# Fitting a nanobody to the helices of a sigma factor

How does a binder hold a surface that is both oily and charged? The site on this Microbacterium sigma factor is made of helices that display aromatic rings and leucines alongside acidic side chains. Covering the oily groups releases water, which is favorable, but covering a carboxylate is costly unless the binder supplies a polar partner.

Target sequence, possibly a single domain of the protein: MTTLAPSPRTGEDDPWAGASALLPRVARGDQLAFAELYDLTAGGMFGLLRGMVDDPLRAEKLLEDVFLDVWTRAASFPGRHGSVASWLYGIARRAAARVEPTGSLEDGSAVA

Starting nanobody: QVQLVESGGGSVQAGGSLRLSCAASGYTFSNKTMGWFRQAPGKEREGVAALIRFLGWTYYADSVKGRFTVSLDNAKNTVYLQMNSLKPEDTALYYCAAAPGLLGSVFNPGKYNYWGQGTQVTVSA

Predicted starting complex, target first:
Amino acid sequence: MTTLAPSPRTGEDDPWAGASALLPRVARGDQLAFAELYDLTAGGMFGLLRGMVDDPLRAEKLLEDVFLDVWTRAASFPGRHGSVASWLYGIARRAAARVEPTGSLEDGSAVA
Amino acid sequence: QVQLVESGGGSVQAGGSLRLSCAASGYTFSNKTMGWFRQAPGKEREGVAALIRFLGWTYYADSVKGRFTVSLDNAKNTVYLQMNSLKPEDTALYYCAAAPGLLGSVFNPGKYNYWGQGTQVTVSA
């Protein structure tokens, strides 16, 4: 095997399968790897966040929080035992859960 | 929609300093990356400096490292380019540009979606 990147299990079904090799580089502080990861995934992640919260300004802030978490937590990516999409989705769901409305009228009303 | 307005250009003697400003308005998702470009007469537009807003990461062309500094005032949504130790070779029309993501291509002008009209910098010997 001459490649260091993990092979996709079902061919090219994971839209971010090519990004998994970037995460060890991100964990080592490689800013270019982080930039590539952002460029590959941020549009899709924003779409997911817009589905979790109605306010586009909240979704934008959440996107920034997600990628700050990615930068700090890249070493915890499970590697070939997990998918980049599943890992990023977990970060996104945790970030969305932290953005609760401060009003007392509807606990968790716009946020899952 | 991002609208960019540059200011701060002018004429200065070699060795002098200028500070360019780029006031941005609009949705912040659209301007995650801010870049400064310049174009001298008869030359192609070239990247000078760039900033990734939410990370505070900065990038510089080799020709300006140590002399130019890009910075951000989030409260004013304004990016600055501090230009010190100016040389006649820095004479150009300077543009501010913005993009929603371009972390890996910060000096490729084709990757930027929004552009200001430019501000002239002239450095005399």

All structures and binding outcomes here are computed predictions, not laboratory measurements. Residues are numbered sequentially along each chain, not by an antibody scheme. Every replacement is in the binder, whose antigen-binding loops are CDR1, CDR2 and CDR3. Each trial modifies the running best, initially the starting nanobody, and is compared with it.

## Trial 1: L102M

Binder Leu102, in CDR3, hydrogen-bonds through its backbone to target Asp39. Is binding weaker or stronger with L102M?

Result: Weaker, in the prediction, and the variant has no dependable pose. Methionine keeps the same backbone groups, so leucine's branched shape may be what helps seat the loop.

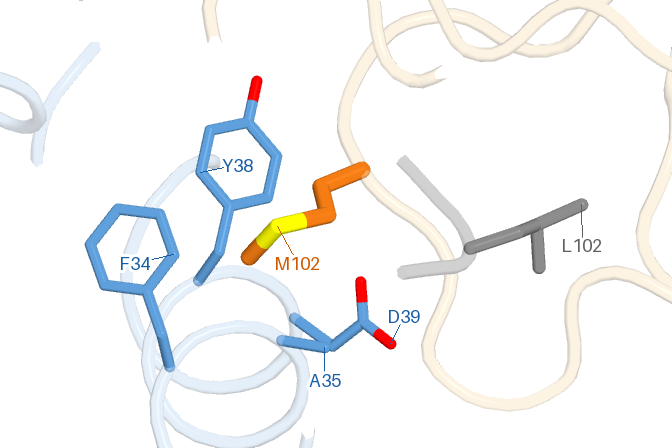
L102M overlaid on the earlier pose near target Phe34, Ala35, Tyr38 and Asp39, with the old side chain gray, the new one orange and target residues blue. Only one of the repeated predictions is pictured each time, with dashes for its possible hydrogen bonds; the text follows the consensus of the predictions, so the two can differ.

## Trial 2: K32H/W57I

Binder Lys32, in CDR1, forms salt bridges with target Glu60 and Glu64. Binder Trp57, in CDR2, rests against target Gln31, Phe34 and Trp71. If K32H/W57I were made, would binding suffer?

Result: Yes, predicted binding suffers greatly, and the binder cannot be placed reliably. Histidine is mostly uncharged and isoleucine lacks tryptophan's broad face, so either could be responsible.

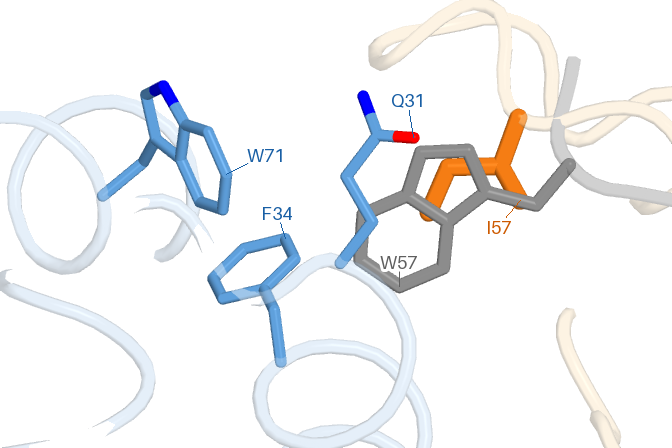
W57I beside target Gln31, Phe34 and Trp71.

## Trial 3: F29L

Binder Phe29, in CDR1, lies against target Glu60. Does F29L make a better binder than the running best?

Result: No, it is predicted to be a poorer one, with an uncertain pose. Leucine is also hydrophobic, but its short, forked side chain may not reach the helix as well.

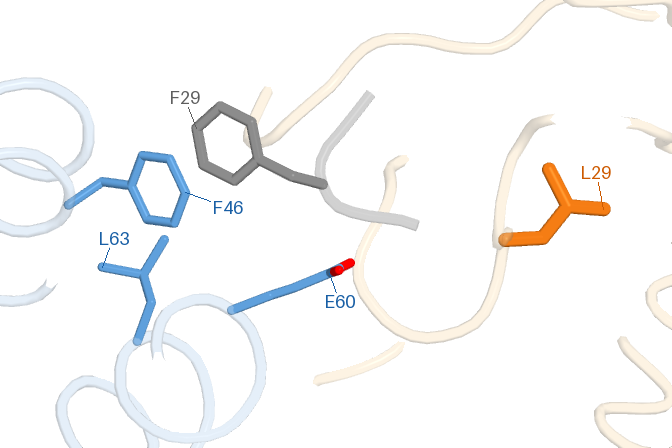
F29L overlaid on the earlier pose near target Phe46, Glu60 and Leu63.

## Trial 4: L55Q

Binder Leu55, in CDR2, touches the ring of target Phe34. Is L55Q affinity-enhancing, affinity-reducing or affinity-neutral?

Result: Strongly affinity-reducing, as modelled, and no convincing complex emerges. Glutamine's amide would probably give up water here without finding hydrogen-bond partners in return.

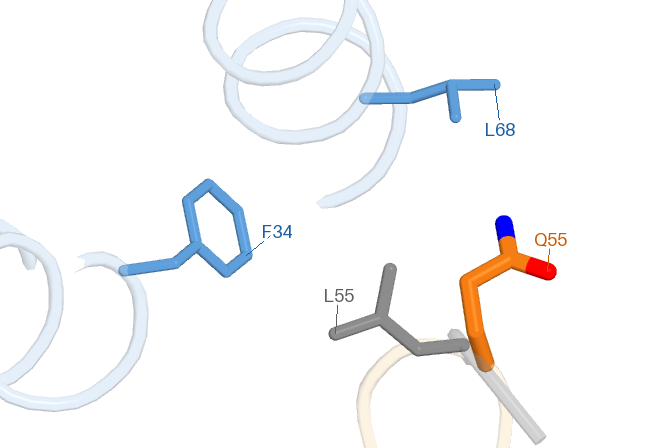
L55Q beside target Phe34 and Leu68.

## Trial 5: W57Q

Binder Trp57 spans target Gln31, Phe34 and Trp71. Does W57Q affect how the binder binds?

Result: It seems to: predicted binding weakens sharply, leaving the pose unresolved. This single replacement shows that Trp57 matters in its own right, probably because its large, flat indole covers the target's rings as a small polar group cannot.

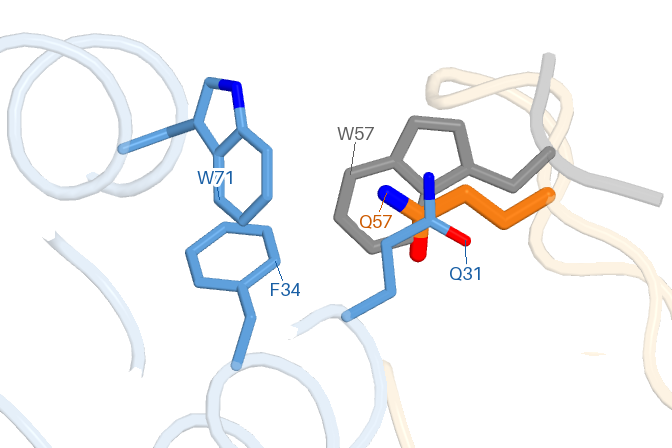
W57Q beside target Gln31, Phe34 and Trp71.

## Trial 6: F29M/L103A

Binder Phe29 contacts target Glu60, while binder Leu103, in CDR3, only grazes target Ala35 and Asp39. Is binding weaker or stronger with F29M/L103A?

Result: Stronger, by prediction, and this becomes the running best. Met29 reaches target Leu57 as well as Glu60, and the backbone of Ala103 hydrogen-bonds to target Asp39. Unbranched methionine may follow the helix in a way leucine cannot, while small alanine may let CDR3 settle closer. Their contributions cannot be separated.

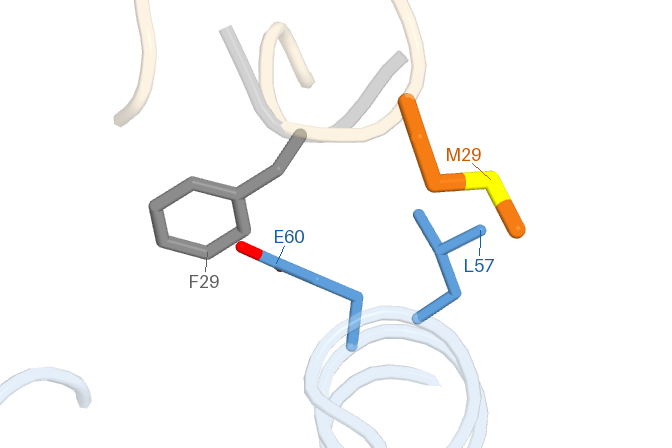
F29M beside target Leu57 and Glu60, with the old binder overlaid on the new pose.

## Trial 7: L55I/P100R

Binder Leu55 sits against target Phe34, and binder Pro100, in CDR3, brushes target Tyr38. If L55I/P100R were made, would binding suffer?

Result: No, it is predicted to improve, and both replacements are carried forward. Ile55 meets target Phe34, Leu68 and Trp71, while Arg100 still only brushes Tyr38. Binder Tyr27 also gains contact with target Glu60. Isoleucine's earlier branch point may suit the hydrophobic patch, though neither replacement is tested alone.

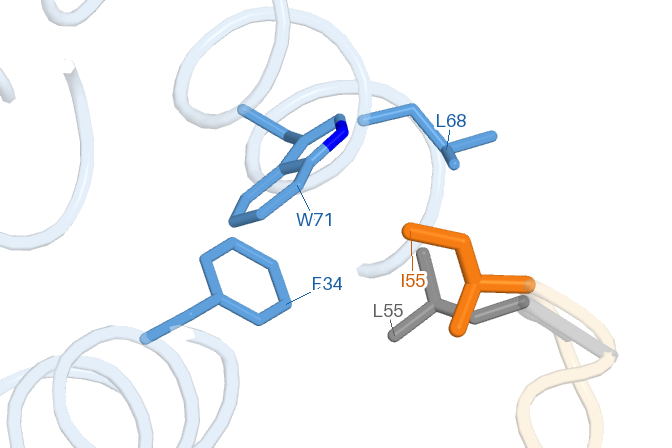
L55I beside target Phe34, Leu68 and Trp71.

## Trial 8: N108D

Binder Asn108, in CDR3, has no lasting contact with the target. Does N108D make a better binder than the running best?

Result: No, the two are predicted to be about on par, so Asn108 stays. Aspartate makes no lasting contact either, and its charge is probably too far from the target to matter.

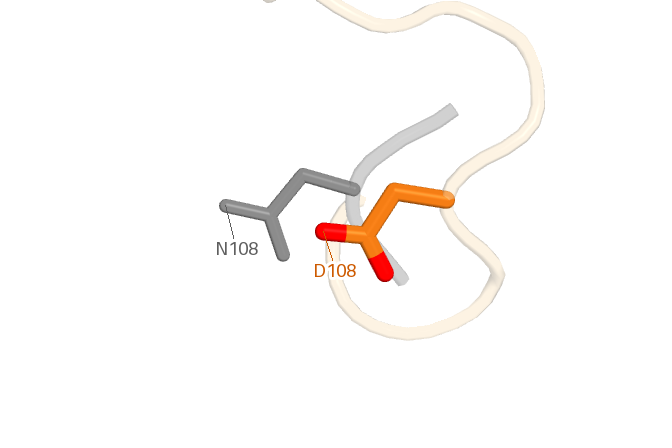
N108D, with no target residue near enough to draw.

## Trial 9: F54T

Binder Phe54, in CDR2, nestles among target Phe34, Tyr38, Glu64, Phe67 and Leu68. Is F54T affinity-enhancing, affinity-reducing or affinity-neutral?

Result: Heavily affinity-reducing in the computation, with no trustworthy pose. Small, polar threonine would probably leave much of this largely hydrophobic pocket empty.

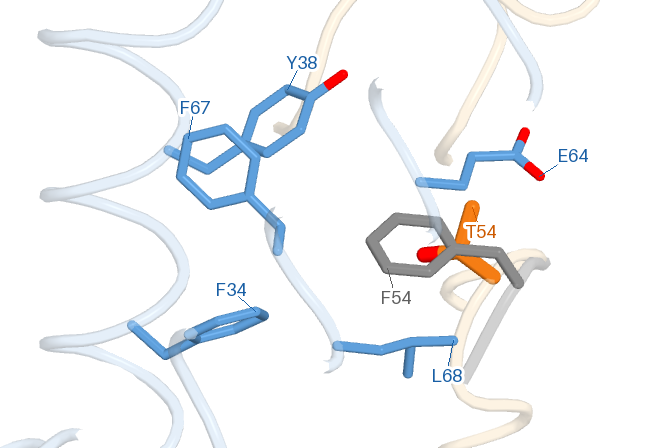
F54T overlaid on the earlier pose among target Phe34, Tyr38, Glu64, Phe67 and Leu68.

## Trial 10: Y27R/I55K

Binder Tyr27, in CDR1, lies along target Leu57 and Glu60 and hydrogen-bonds to the backbone of target Pro56. Binder Ile55 contacts target Phe34, Leu68 and Trp71. Does Y27R/I55K affect binding?

Result: It seems to: modelled binding weakens greatly. Arg27 holds no steady contact, and Lys55 only skims Leu68 and Trp71. Binder Met29 loses target Leu57, Glu60 and Lys61, while binder Tyr59 and Val106 pick up target Leu32, suggesting a shifted pose. A charge on the oily patch is a plausible cause, but so is losing the tyrosine.

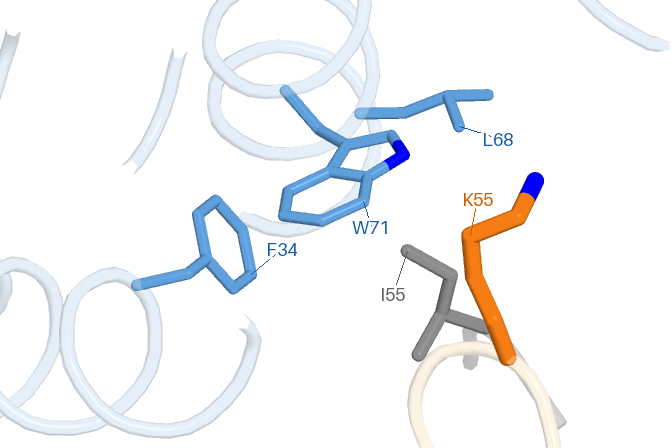
I55K beside target Phe34, Leu68 and Trp71.

## Trial 11: N31I

Binder Asn31, in CDR1, makes no persistent contact with the target. Is binding weaker or stronger with N31I?

Result: Stronger, according to the prediction, and N31I joins the running best. Ile31 makes no persistent contact either, and binder Arg53 loses a salt bridge to target Glu64. The contacts do not explain this gain.

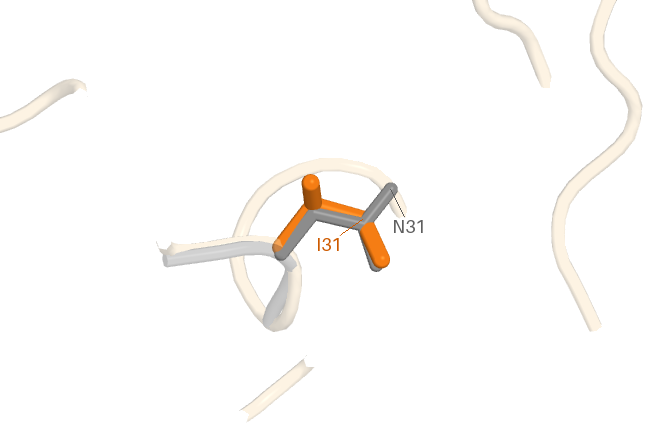
N31I, with no target residue close enough to show.

## Trial 12: W57R/Y59Q

Binder Trp57 covers target Gln31, Phe34 and Trp71, and its CDR2 neighbor Tyr59 hydrogen-bonds to that same Gln31. If W57R/Y59Q were made, would binding suffer?

Result: Yes, severely in the prediction, and no pose can be trusted. Arginine can stack on rings, but it may be a poor substitute for indole here. The cost of Y59Q itself is unknown.

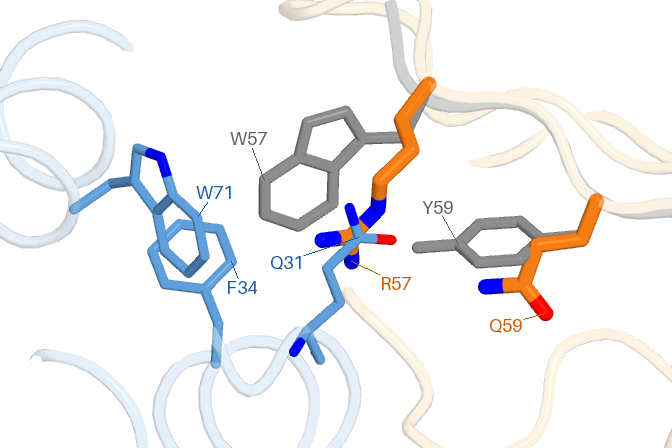
W57R/Y59Q overlaid on the earlier pose near target Gln31, Phe34 and Trp71.

## Trial 13: R100W/L102H

Binder Arg100 lightly touches target Tyr38. Binder Leu102 now lies against target Phe34, Ala35 and Tyr38, with its backbone bonded to target Asp39. Does R100W/L102H make a better binder than the running best?

Result: No, it is predicted to be far poorer, without a credible pose. Polar histidine may fit badly in leucine's place, or bulky tryptophan may disturb the loop.

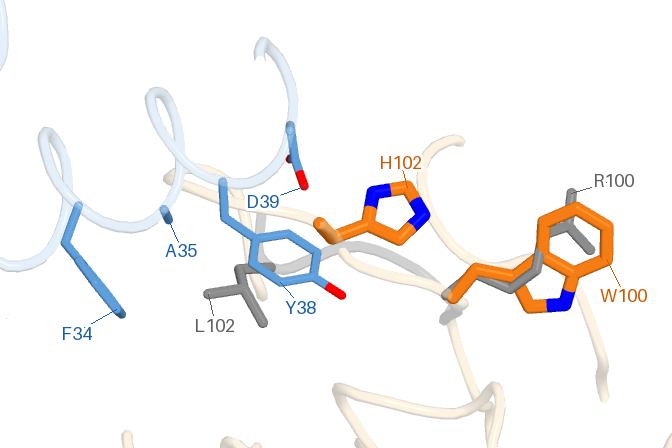
R100W/L102H overlaid on the earlier pose near target Phe34, Ala35, Tyr38 and Asp39.

## Trial 14: W57T

Binder Trp57 presents its indole to target Gln31, Phe34 and Trp71. Is W57T affinity-enhancing, affinity-reducing or affinity-neutral?

Result: Markedly affinity-reducing, as computed, and the binder's placement is uncertain. Threonine, like glutamine, probably offers too little nonpolar surface to cover these residues.

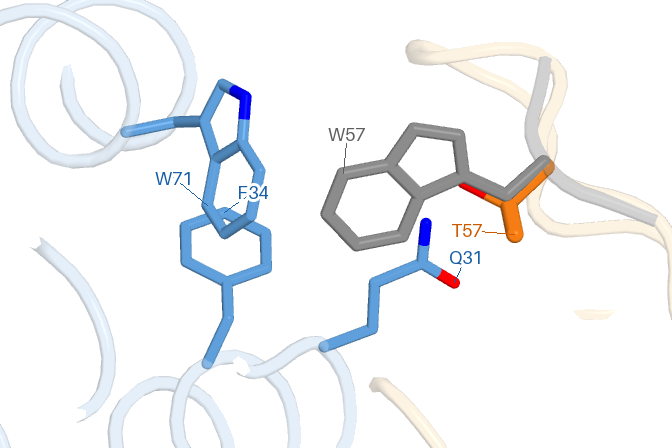
W57T overlaid on the earlier pose near target Gln31, Phe34 and Trp71.

## Trial 15: F54L/Y59Q

Binder Phe54 occupies the pocket of target Phe34, Tyr38, Glu64, Phe67 and Leu68, while binder Tyr59 hydrogen-bonds to target Gln31. Does F54L/Y59Q affect binding?

Result: It seems to: predicted binding drops steeply, with no reliable complex. Leucine keeps the hydrophobicity but loses the flat ring, which may matter among aromatic neighbors. Y59Q could share the blame.

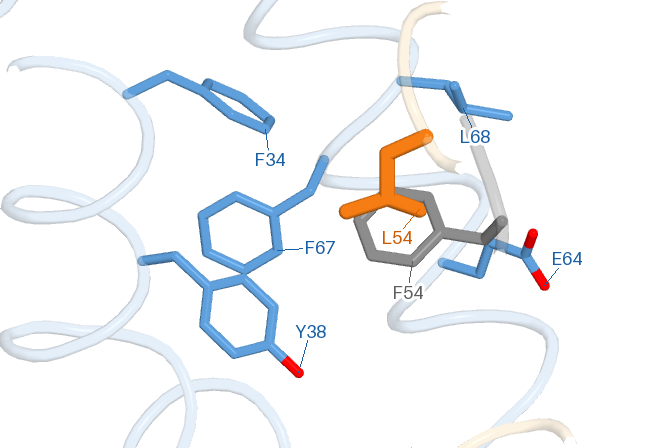
F54L among target Phe34, Tyr38, Glu64, Phe67 and Leu68.

## Trial 16: Y27D/F54L

Binder Tyr27 rests on target Leu57 and Glu60, now hydrogen-bonding to the latter, and binder Phe54 fills its aromatic pocket. Is binding weaker or stronger with Y27D/F54L?

Result: Far weaker, in the model, and the pose is unsettled. Aspartate could repel Glu60, and leucine could underfill the pocket. Both variants carrying F54L fare badly, but neither isolates it.

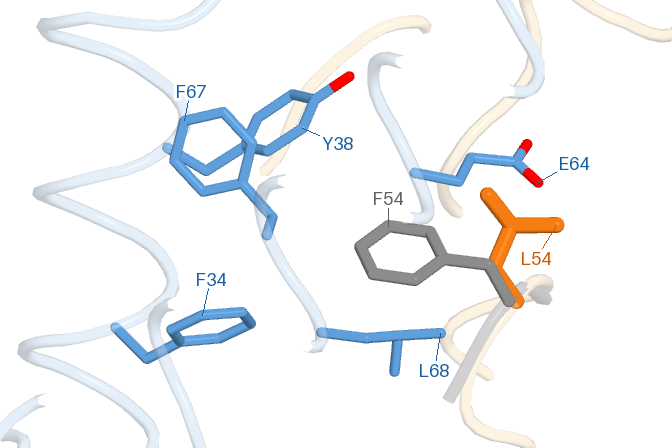
F54L overlaid on the earlier pose among target Phe34, Tyr38, Glu64, Phe67 and Leu68.

## Trial 17: F54Y

The ring of binder Phe54 touches target Phe34, Tyr38, Glu64, Phe67 and Leu68. If F54Y were made, would binding suffer?

Result: Yes, predicted binding suffers badly, and no dependable pose remains. Tyrosine adds only a hydroxyl, which may be crowded or buried without a partner. Together with the threonine and leucine variants, this suggests a pocket closely matched to phenylalanine.

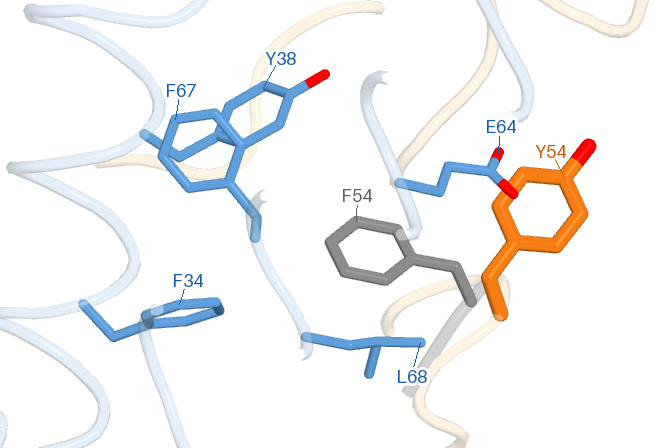
F54Y among target Phe34, Tyr38, Glu64, Phe67 and Leu68.

## Trial 18: Y59D/G101N

Binder Tyr59 hydrogen-bonds to target Gln31, and binder Gly101, in CDR3, grazes target Tyr38 and Asp39. Does Y59D/G101N make a better binder than the running best?

Result: No, it is expected to be poorer. Neither new residue keeps a steady contact. Binder Tyr27 and Met29 lose target Leu57, and binder Lys32 loses its salt bridge to target Glu60. Binder Ile52, Arg53 and Ile55 gain contacts with target Gln31, Glu64 and Phe34 respectively, the Arg53 contact being a salt bridge. These gains apparently do not offset the loosening of CDR1, which cannot be traced to one replacement.

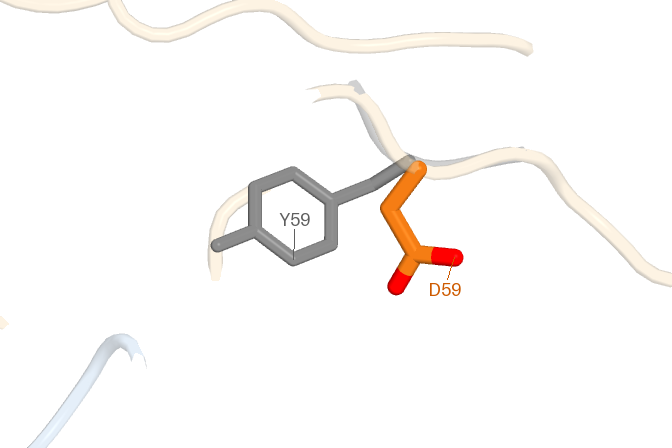
Y59D with the old binder overlaid on the new pose and no target residue near enough to draw.

## Trial 19: W57H/L102Y

Binder Trp57 meets target Gln31, Phe34 and Trp71. Binder Leu102 meets target Phe34, Ala35 and Tyr38, and its backbone bonds to target Asp39. Is W57H/L102Y affinity-enhancing, affinity-reducing or affinity-neutral?

Result: Strongly affinity-reducing, by prediction, with no convincing pose. Histidine's ring is smaller and more polar than indole, and tyrosine may overfill leucine's space. Either could account for the loss.

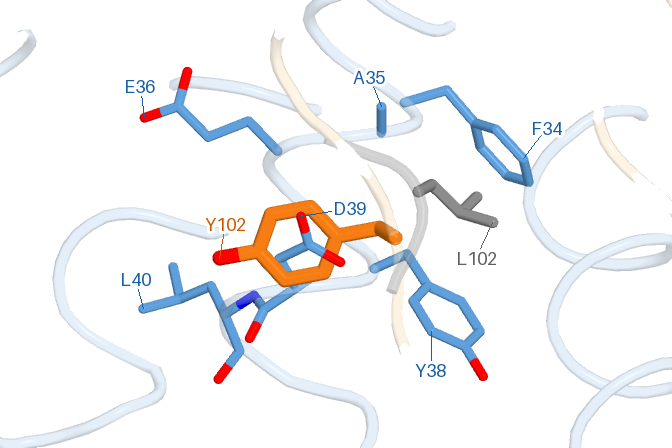
L102Y overlaid on the earlier pose near target Phe34, Ala35, Glu36, Tyr38, Asp39 and Leu40.

## What does this target want from a binder?

The best design overall comes from trial 11 and carries F29M/N31I/L55I/P100R/L103A. It is predicted to bind far better than the starting nanobody, and its interface is modelled with confidence.

Final sequence: QVQLVESGGGSVQAGGSLRLSCAASGYTMSIKTMGWFRQAPGKEREGVAALIRFIGWTYYADSVKGRFTVSLDNAKNTVYLQMNSLKPEDTALYYCAAARGLAGSVFNPGKYNYWGQGTQVTVSA

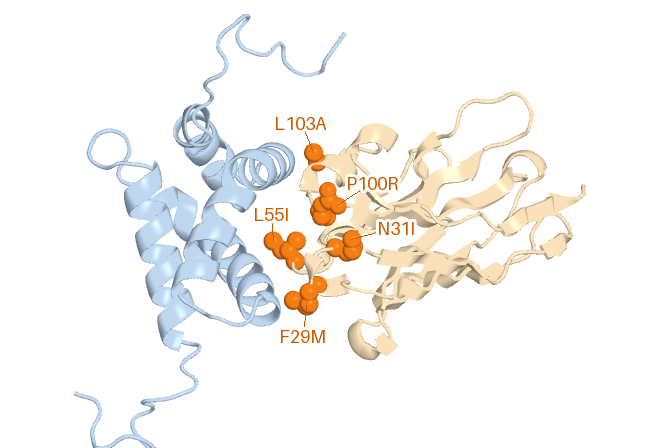
The final complex, with the target pale blue, the binder pale orange and side chains that differ from the start as orange spheres.

The predictions favor a closely fitted hydrophobic center in CDR2: Phe54 in the pocket of target Phe34, Tyr38, Glu64, Phe67 and Leu68, Trp57 across target Gln31, Phe34 and Trp71, and a branched aliphatic residue such as Ile55 against target Leu68 and Trp71. Binder Tyr59 adds a hydrogen bond to target Gln31.

Around that center, they favor polar partners for the target's acids. Binder Lys32 pairs with target Glu60 and Glu64, Tyr27 hydrogen-bonds to Glu60, and the backbones of Leu102 and Ala103 bond to target Asp39. Packing supports these bonds, with binder Tyr27 and flexible Met29 on target Leu57 and Glu60, and binder Leu102 on target Phe34, Ala35 and Tyr38. Binder Ile31 is also favored, for no visible reason.

The predictions argue against shrinking binder Phe54 or Trp57, putting polar or charged groups at position 55, and assuming that similar residues are interchangeable: even F54Y, L102M and F29L each weaken computed binding.